Client: A tryptophan stands out at one end of this site. What surrounds it, and what are we starting from?

Consultant: It sits beside a histidine, at the end of a methionine-rich helical face. The target is a response regulator receiver domain-containing protein from Catalinimonas alkaloidigena. All structures here are computed, and each substitution's effect is inferred from prediction rather than measured.

Client: Here is the target: MKKLRTILIIDDDPIFTEMATMIIKHWQLSEHVISALNGKEGLALLQKYCGADPSSLCPDLILLDINMPVMNGFEFLEEFQHLAFVETPQVIVCTSSQELYDLEKVQKLGVIGNMGKPFKPAKLQEIMEAWEHQHNL

And the starting minibinder, our first parent sequence: EIDEYIDEFIEELKEILKKNNEEGKELGEELEEEFREVRRQGDEEKLFFFLVDMTERVKEYLRNNKIFKRDERRIRSKLLRLAKRARQ

Co-folded model of the target and the binder:
């Protein structure tokens, strides 16, 4: 897979975020990592960095948890669809196994893949390579 | 060096979890034994994978078992600190 510019992690568990960041940096999967504790903070970061003149911190990829307080992952995806981007971030759902039953709803909202926790770089690479292949990138 | 921090965490975790229930005692003993084997091998990548796996198993235990809130907060705080040290 091509090295990403910025990954945004949206997850209410700071332990997960720290572990995922460690793996992303160790495996050099992205130049930058930013994070939000819920969907509302995630949307605020996207609006801040992804305007008409996007920052280097505007993400190419979002790792999205579903079960979060304030604004859950489904609510985030609904609002995300209304944002305008120069280059649209791709979304991968990264959540616990007990949330697998929501897969159909998630896929209808345009995500490119899903994975369980713990975060595994090989699974991320698999999803990204499949998406890149489908889009001749 | 991160292996020294993991060792300290497992020692503290075992003390807390064995007092909670039998599942906790078993988890602590399993993690200790698995960590000894990973540490003996000296493979940094296997150590990172162990750290990630241990973290998820501890979090799963906390989700599925009743434990004093003070103990849960202590375990989660130490896990967060351990994760931050591993990033360095």
């Amino acid at each position: 897979m091509k090295k990403l510019r910025t990954i945004l992690i949206i997850d209410d568990d700071p332990i997960f975020t720290e572990m995922a960041t460690m793996i992303i940096k160790h495996w050099q999967l992205s130049e930058h990592v930013i994070s939000a504790l819920n969907g509302k903070e995630g949307l605020a970061l996207l609006q801040k960095y992804c305007g008409a003149d996007p920052s280097s911190l505007c993400p190419d990829l979002i790792l999205l948890d579903i079960n979060m307080p304030v604004m859950n992952g489904f609510e985030f995806l609904e609002e995300f669809q209304h944002l305008a981007f120069v280059e649209t971030p791709q979304v991968i759902v990264c959540t616990s196994s007990q949330e697998l039953y929501d897969l159909e709803k998630v896929q209808k909202l345009g995500v490119i893949g899903n994975m369980g926790k713990p975060f595994k770089p090989a699974k991320l690479q698999e999803i990204m390579e499949a998406w890149e292949h489908q889009h001749n990138l | 060096e991160i292996d020294e921090y993991i060792d300290e965490f497992i020692e503290e975790l075992k003390e807390i979890l064995k007092k909670n229930n039998e599942e906790g005692k078993e988890l602590g003993e399993e993690l200790e034994e698995e960590f000894r084997e990973v540490r003996r091998q000296g493979d940094e990548e296997k150590l990172f994978f162990f750290l990630v796996d241990m973290t998820e198993r501890v979090k799963e235990y906390l989700r599925n078992n009743k434990i004093f809130k003070r103990d849960e907060r202590r375990i989660r705080s130490k896990l967060l600190r351990l994760a931050k040290r591993a990033r360095q």

How do they meet?

Consultant: The binder's third helix runs from the target's W27 and H26, across M22, M19 and P118, to D13. Its fourth helix covers the target's P14, I15 and E18.

Client: The first round changes the binder's F to L at position 48, E to R at 56 and R to L at 76. What happens?

Consultant: The predicted effect is neutral. Leucine keeps phenylalanine's contacts with the target's M22 and H26, position 76 stays against I15, and the new arginine only grazes P118. The aromatic ring at 48 looks dispensable. The parent sequence stays.

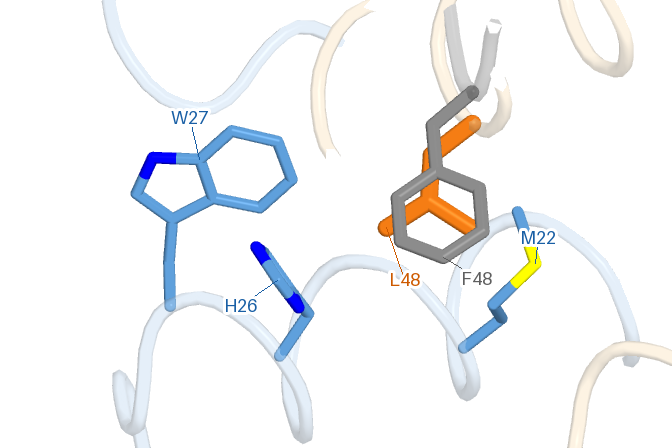
F to L at position 48 near the target's M22, H26 and W27, with the old side chain gray, the new orange and target residues blue. These views use one predicted model apiece and draw its polar contacts as dashes; the description keeps to bonds found in a majority of the models.

Client: What about L to Q at position 51, L to R at 79 and A to R at 86?

Consultant: That is a large predicted loss, and the model cannot place the binder reliably. The leucines cover the target's M19, M22 and I15, while the alanine skims M22. Polar groups plausibly suit this greasy surface poorly, but no single substitution can be blamed.

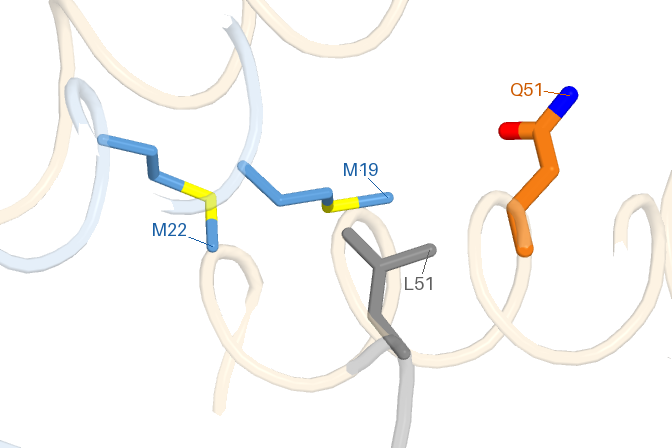
L to Q at position 51, overlaid on the parent's pose, with the target's M19 and M22.

Client: And K to Y at position 84?

Consultant: By the model, binding is about as likely as before. The lysine lies against the target's E18, whereas tyrosine finds no lasting partner, so that contact seems to matter little. We keep the lysine.

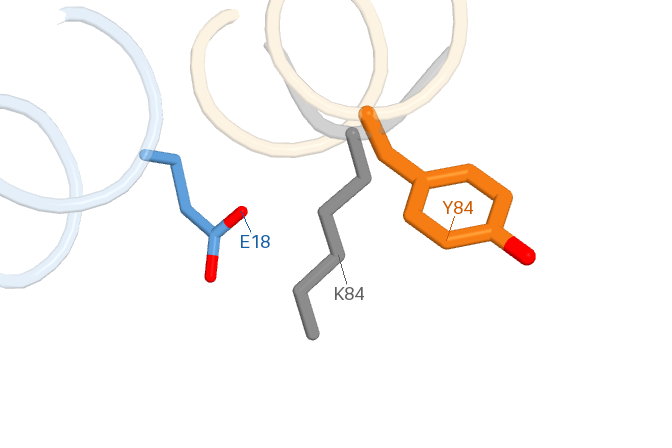
K to Y at position 84, beside the target's E18.

Client: How do D to S at position 43, E to D at 45 and F to V at 48 fare?

Consultant: Together they are predicted to stabilize the complex. The shorter aspartate still meets the target's W27 and adds a hydrogen bond to H26. Valine keeps the contacts with M22 and H26, while position 43, in a loop, stays off the target. Reduced bulk and the new bond may help, though the credit is shared. All three enter the parent sequence.

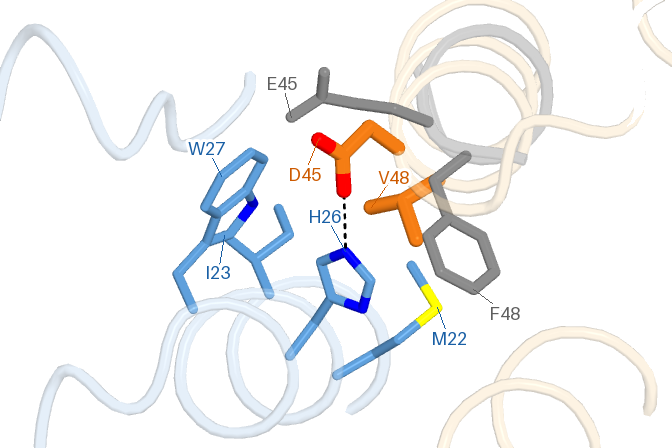
F to V at position 48 and E to D at 45, with the target's M22, I23, H26 and W27.

Client: From that parent, what of E to V at position 56, R to H at 63 and A to G at 83?

Consultant: There is no clear predicted change. Valine takes over the contact with the target's P118, histidine loses a faint one with Q98, and glycine only brushes M19, where alanine rests against it. None is kept.

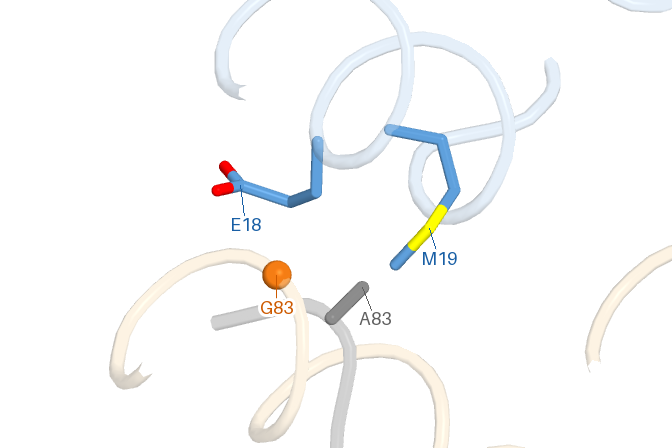
A to G at position 83, near the target's E18 and M19.

Client: Suppose we make A to R at position 83 alone.

Consultant: The binder is far less likely to bind, by the model, and has no dependable placement. Alanine's methyl group sits against the target's M19. Since glycine is tolerated in the previous combination, I infer that this spot lacks room for a long, charged side chain.

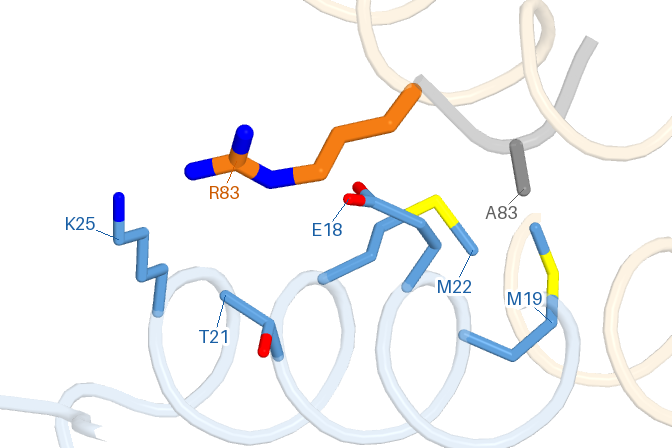
A to R at position 83, with the target's E18, M19 and M22.

Client: What follows from E to P at position 44, E to K at 56 and A to K at 86?

Consultant: They are predicted to destabilize the complex severely, leaving its arrangement uncertain. The original residues graze the target's H26, touch P118 and skim M22, respectively. Proline could disturb the helix, or lysine could suit M22 poorly; this round cannot separate those explanations.

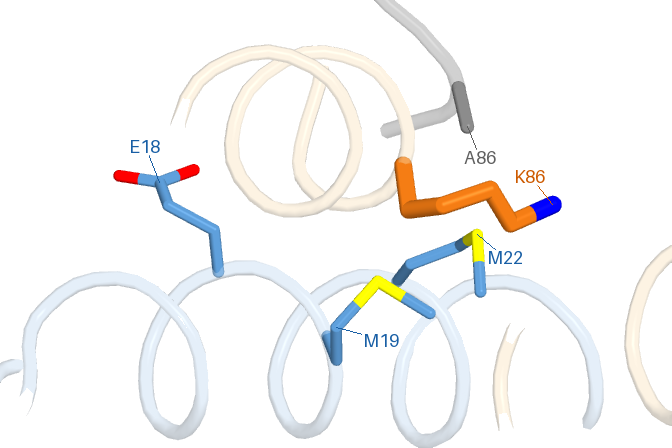
A to K at position 86, overlaid on the parent's pose, with the target's E18, M19 and M22.

Client: And R to H at position 63 by itself?

Consultant: The predicted effect is negligible. Arginine only just reaches the target's Q98, and histidine makes no persistent contact. The binder's T55 also slips off the target's M19 without evident cost.

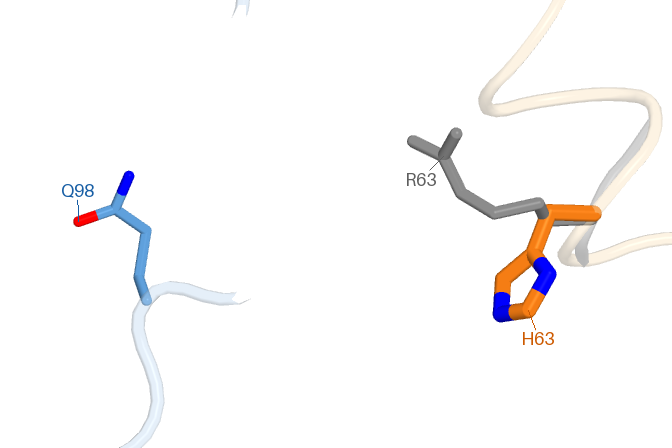
R to H at position 63, near the target's Q98.

Client: Does R to K at position 63 differ?

Consultant: It brings neither a predicted gain nor a loss. Lysine preserves the charge but also lets go of the target's Q98, suggesting that this position contributes little. Arginine remains.

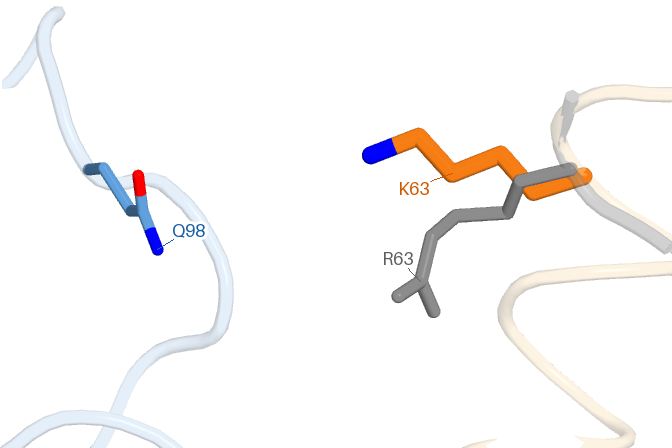
R to K at position 63, near the target's Q98.

Client: How about E to Q at position 56, K to R at 59 and R to Q at 76?

Consultant: Predicted stability is essentially unchanged. Arginine at 59 preserves the salt bridge to the target's D13 and also leans on I15. The glutamines mirror the old contacts, with P118 and faintly with I15. The parent sequence stands.

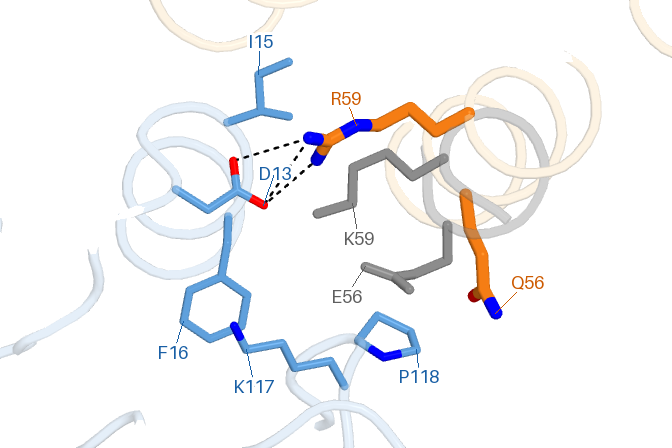
K to R at position 59 and E to Q at 56, with the target's D13, I15, K117 and P118.

Client: What does E to P at position 56 do?

Consultant: The predicted effect is strongly negative. Proline still touches the target's P118, though the binder's V52 loses M19. The likely trouble is the backbone: proline cannot donate the hydrogen bond that a helix needs midway along.

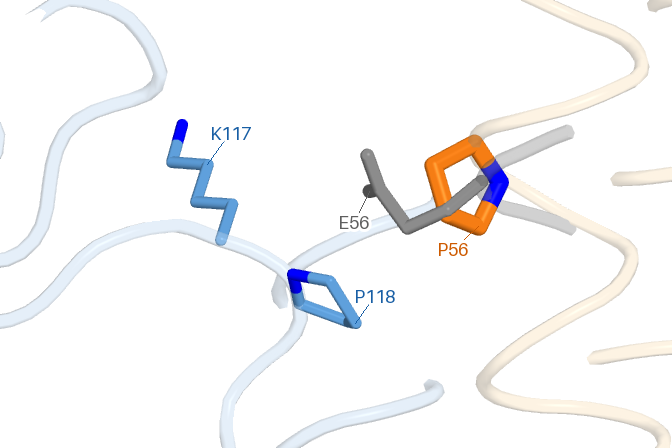
E to P at position 56, with the target's K117 and P118.

Client: And L to W at position 80?

Consultant: That is a predicted loss. Tryptophan keeps leucine's contacts with the target's P14 and I15 and adds E18, while the binder's V52 parts from M19. The larger ring may shift how the helices sit, so we keep leucine.

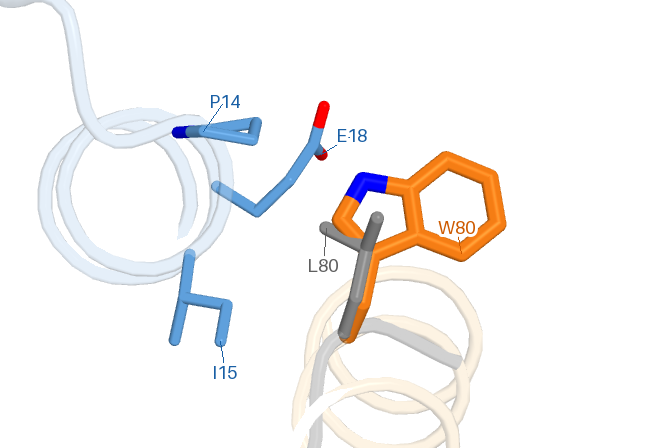
L to W at position 80, with the target's P14, I15 and E18.

Client: What comes of V to F at position 52, E to D at 56 and A to V at 86?

Consultant: Binding becomes much less likely, by the model. Phenylalanine retains the target's M19, I23 and P118 and reaches F119. Aspartate stays on P118, and valine at 86 meets M22 more fully. Crowding is possible despite the added contacts, as is aspartate's poor fit in helices, but neither is isolated.

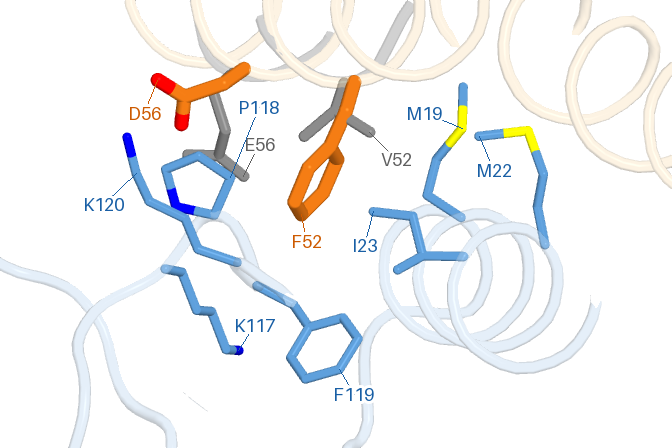
V to F at position 52 and E to D at 56, with the target's M19, I23, P118 and F119.

Client: What about E to W at position 56?

Consultant: The predicted effect is about nil. Tryptophan lies against the target's K117 as well as P118, so there seems to be room here, but no reward for filling it.

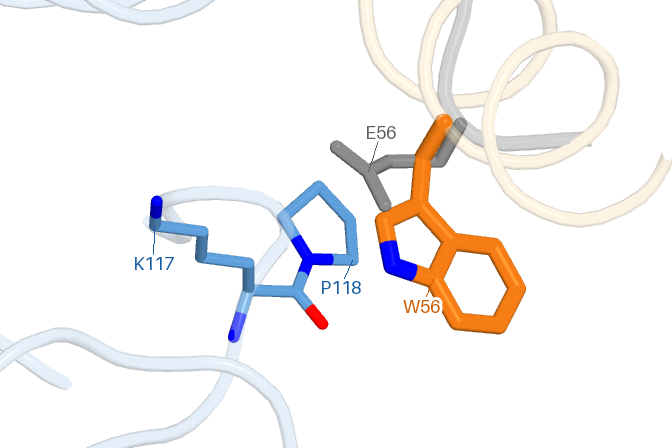
E to W at position 56, with the target's K117 and P118.

Client: And E to L at position 56?

Consultant: It is predicted to destabilize the complex. Leucine touches the target's P118 just as glutamate does, and the contacts don't explain the decline. Lost charge or added hydrophobicity alone cannot, given the result with tryptophan. Glutamate stays.

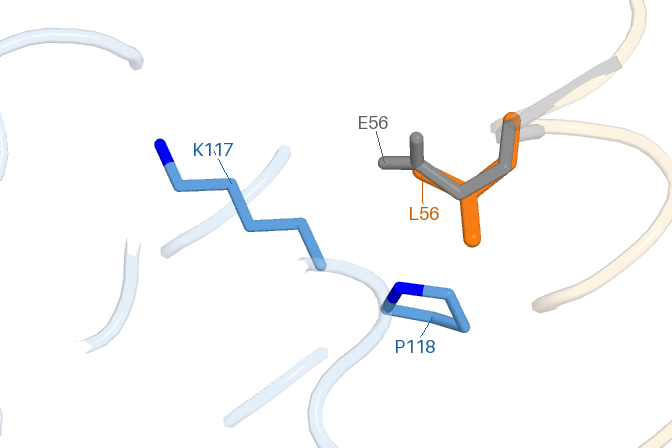
E to L at position 56, with the target's K117 and P118.

Client: How do K to R at position 59, A to P at 86 and R to Y at 87 turn out?

Consultant: The combination gives a predicted loss. Arginine at 59 keeps the bridge to the target's D13 and touches I15, but nears the positive K117. Proline loses the faint contact with M22. Tyrosine meets M22, giving up T21 and the salt bridge to E18, while relieving a like-charge approach to K25. Arginine at 59 is tolerated in an earlier round, so I suspect the proline or the lost bridge.

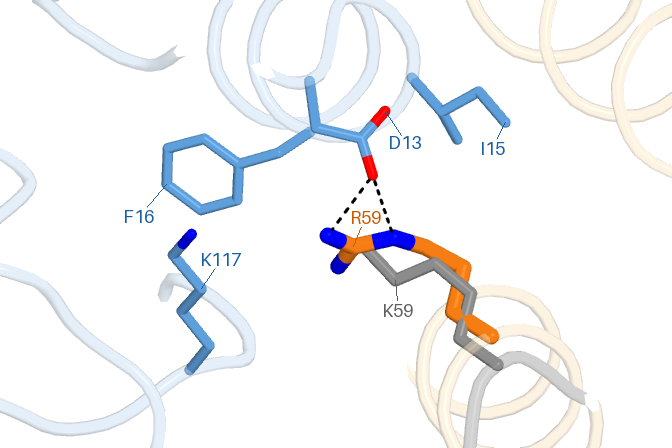
K to R at position 59, with the target's D13, I15 and K117.

Client: What happens with V to A at position 52?

Consultant: The design is more likely to bind, by the model. Valine touches the target's M19, I23 and P118, while alanine keeps only P118. Less bulk may let the helix settle better: the binder's V48 now also reaches the target's I23 and W27, and its E60 and N64 hydrogen bond to Q98. This substitution is carried forward.

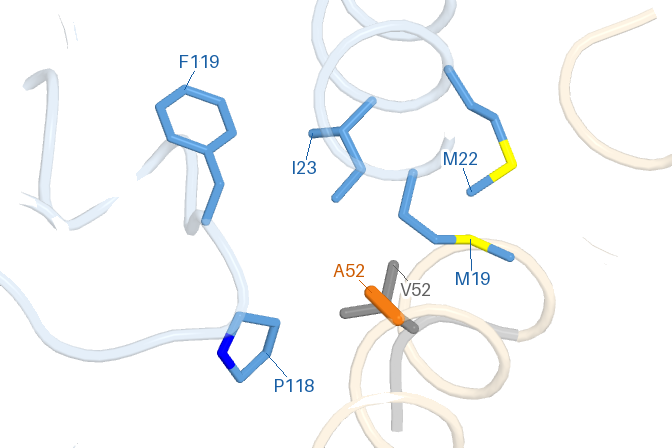
V to A at position 52, with the target's M19, I23 and P118.

Client: Which design is best overall?

Consultant: The one combining D to S at position 43, E to D at 45, F to V at 48 and V to A at 52. It shows a large predicted gain over the start, with a confidently modelled interface.

Its sequence is: EIDEYIDEFIEELKEILKKNNEEGKELGEELEEEFREVRRQGSEDKLVFFLADMTERVKEYLRNNKIFKRDERRIRSKLLRLAKRARQ

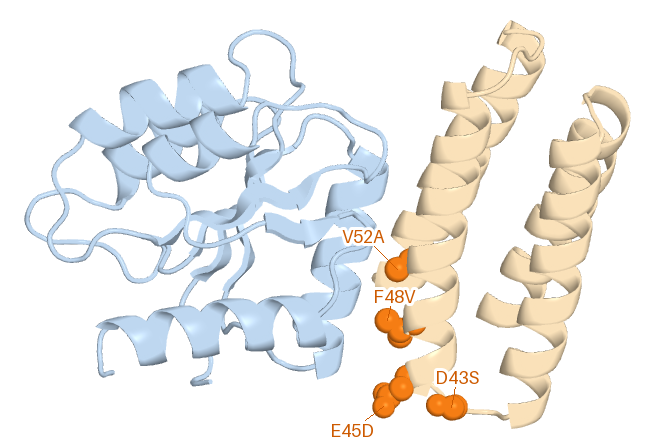
The final complex, with the target pale blue, the binder pale orange and side chains that differ from the start as orange spheres.

Client: So what does this target want from a binder?

Consultant: The predictions favor compact nonpolar side chains over its greasy center. That means the binder's A52 against the target's P118, A83 against M19, and V48 against the stretch from M22 to W27. Leucines at binder positions 51, 79 and 80 cover the target's methionines, I15 and P14, while the binder's F49 meets W27.

Around the rim, the favored design pairs the binder's D45 with the target's H26, K59 with D13, R87 with E18, and E60 and N64 with Q98, though none of these pairings is tested alone. Binder positions 63 and 84 appear forgiving, and 56 accepts some replacements but not all.

The predictions argue against proline or leucine at 56, arginine at 83 and tryptophan at 80. Less firmly, since the evidence comes from combinations, they discourage other helix prolines, bulk at 52, polar replacements at 51 and 79, and larger residues at 86. Here, touching more of the target does not by itself improve predicted binding.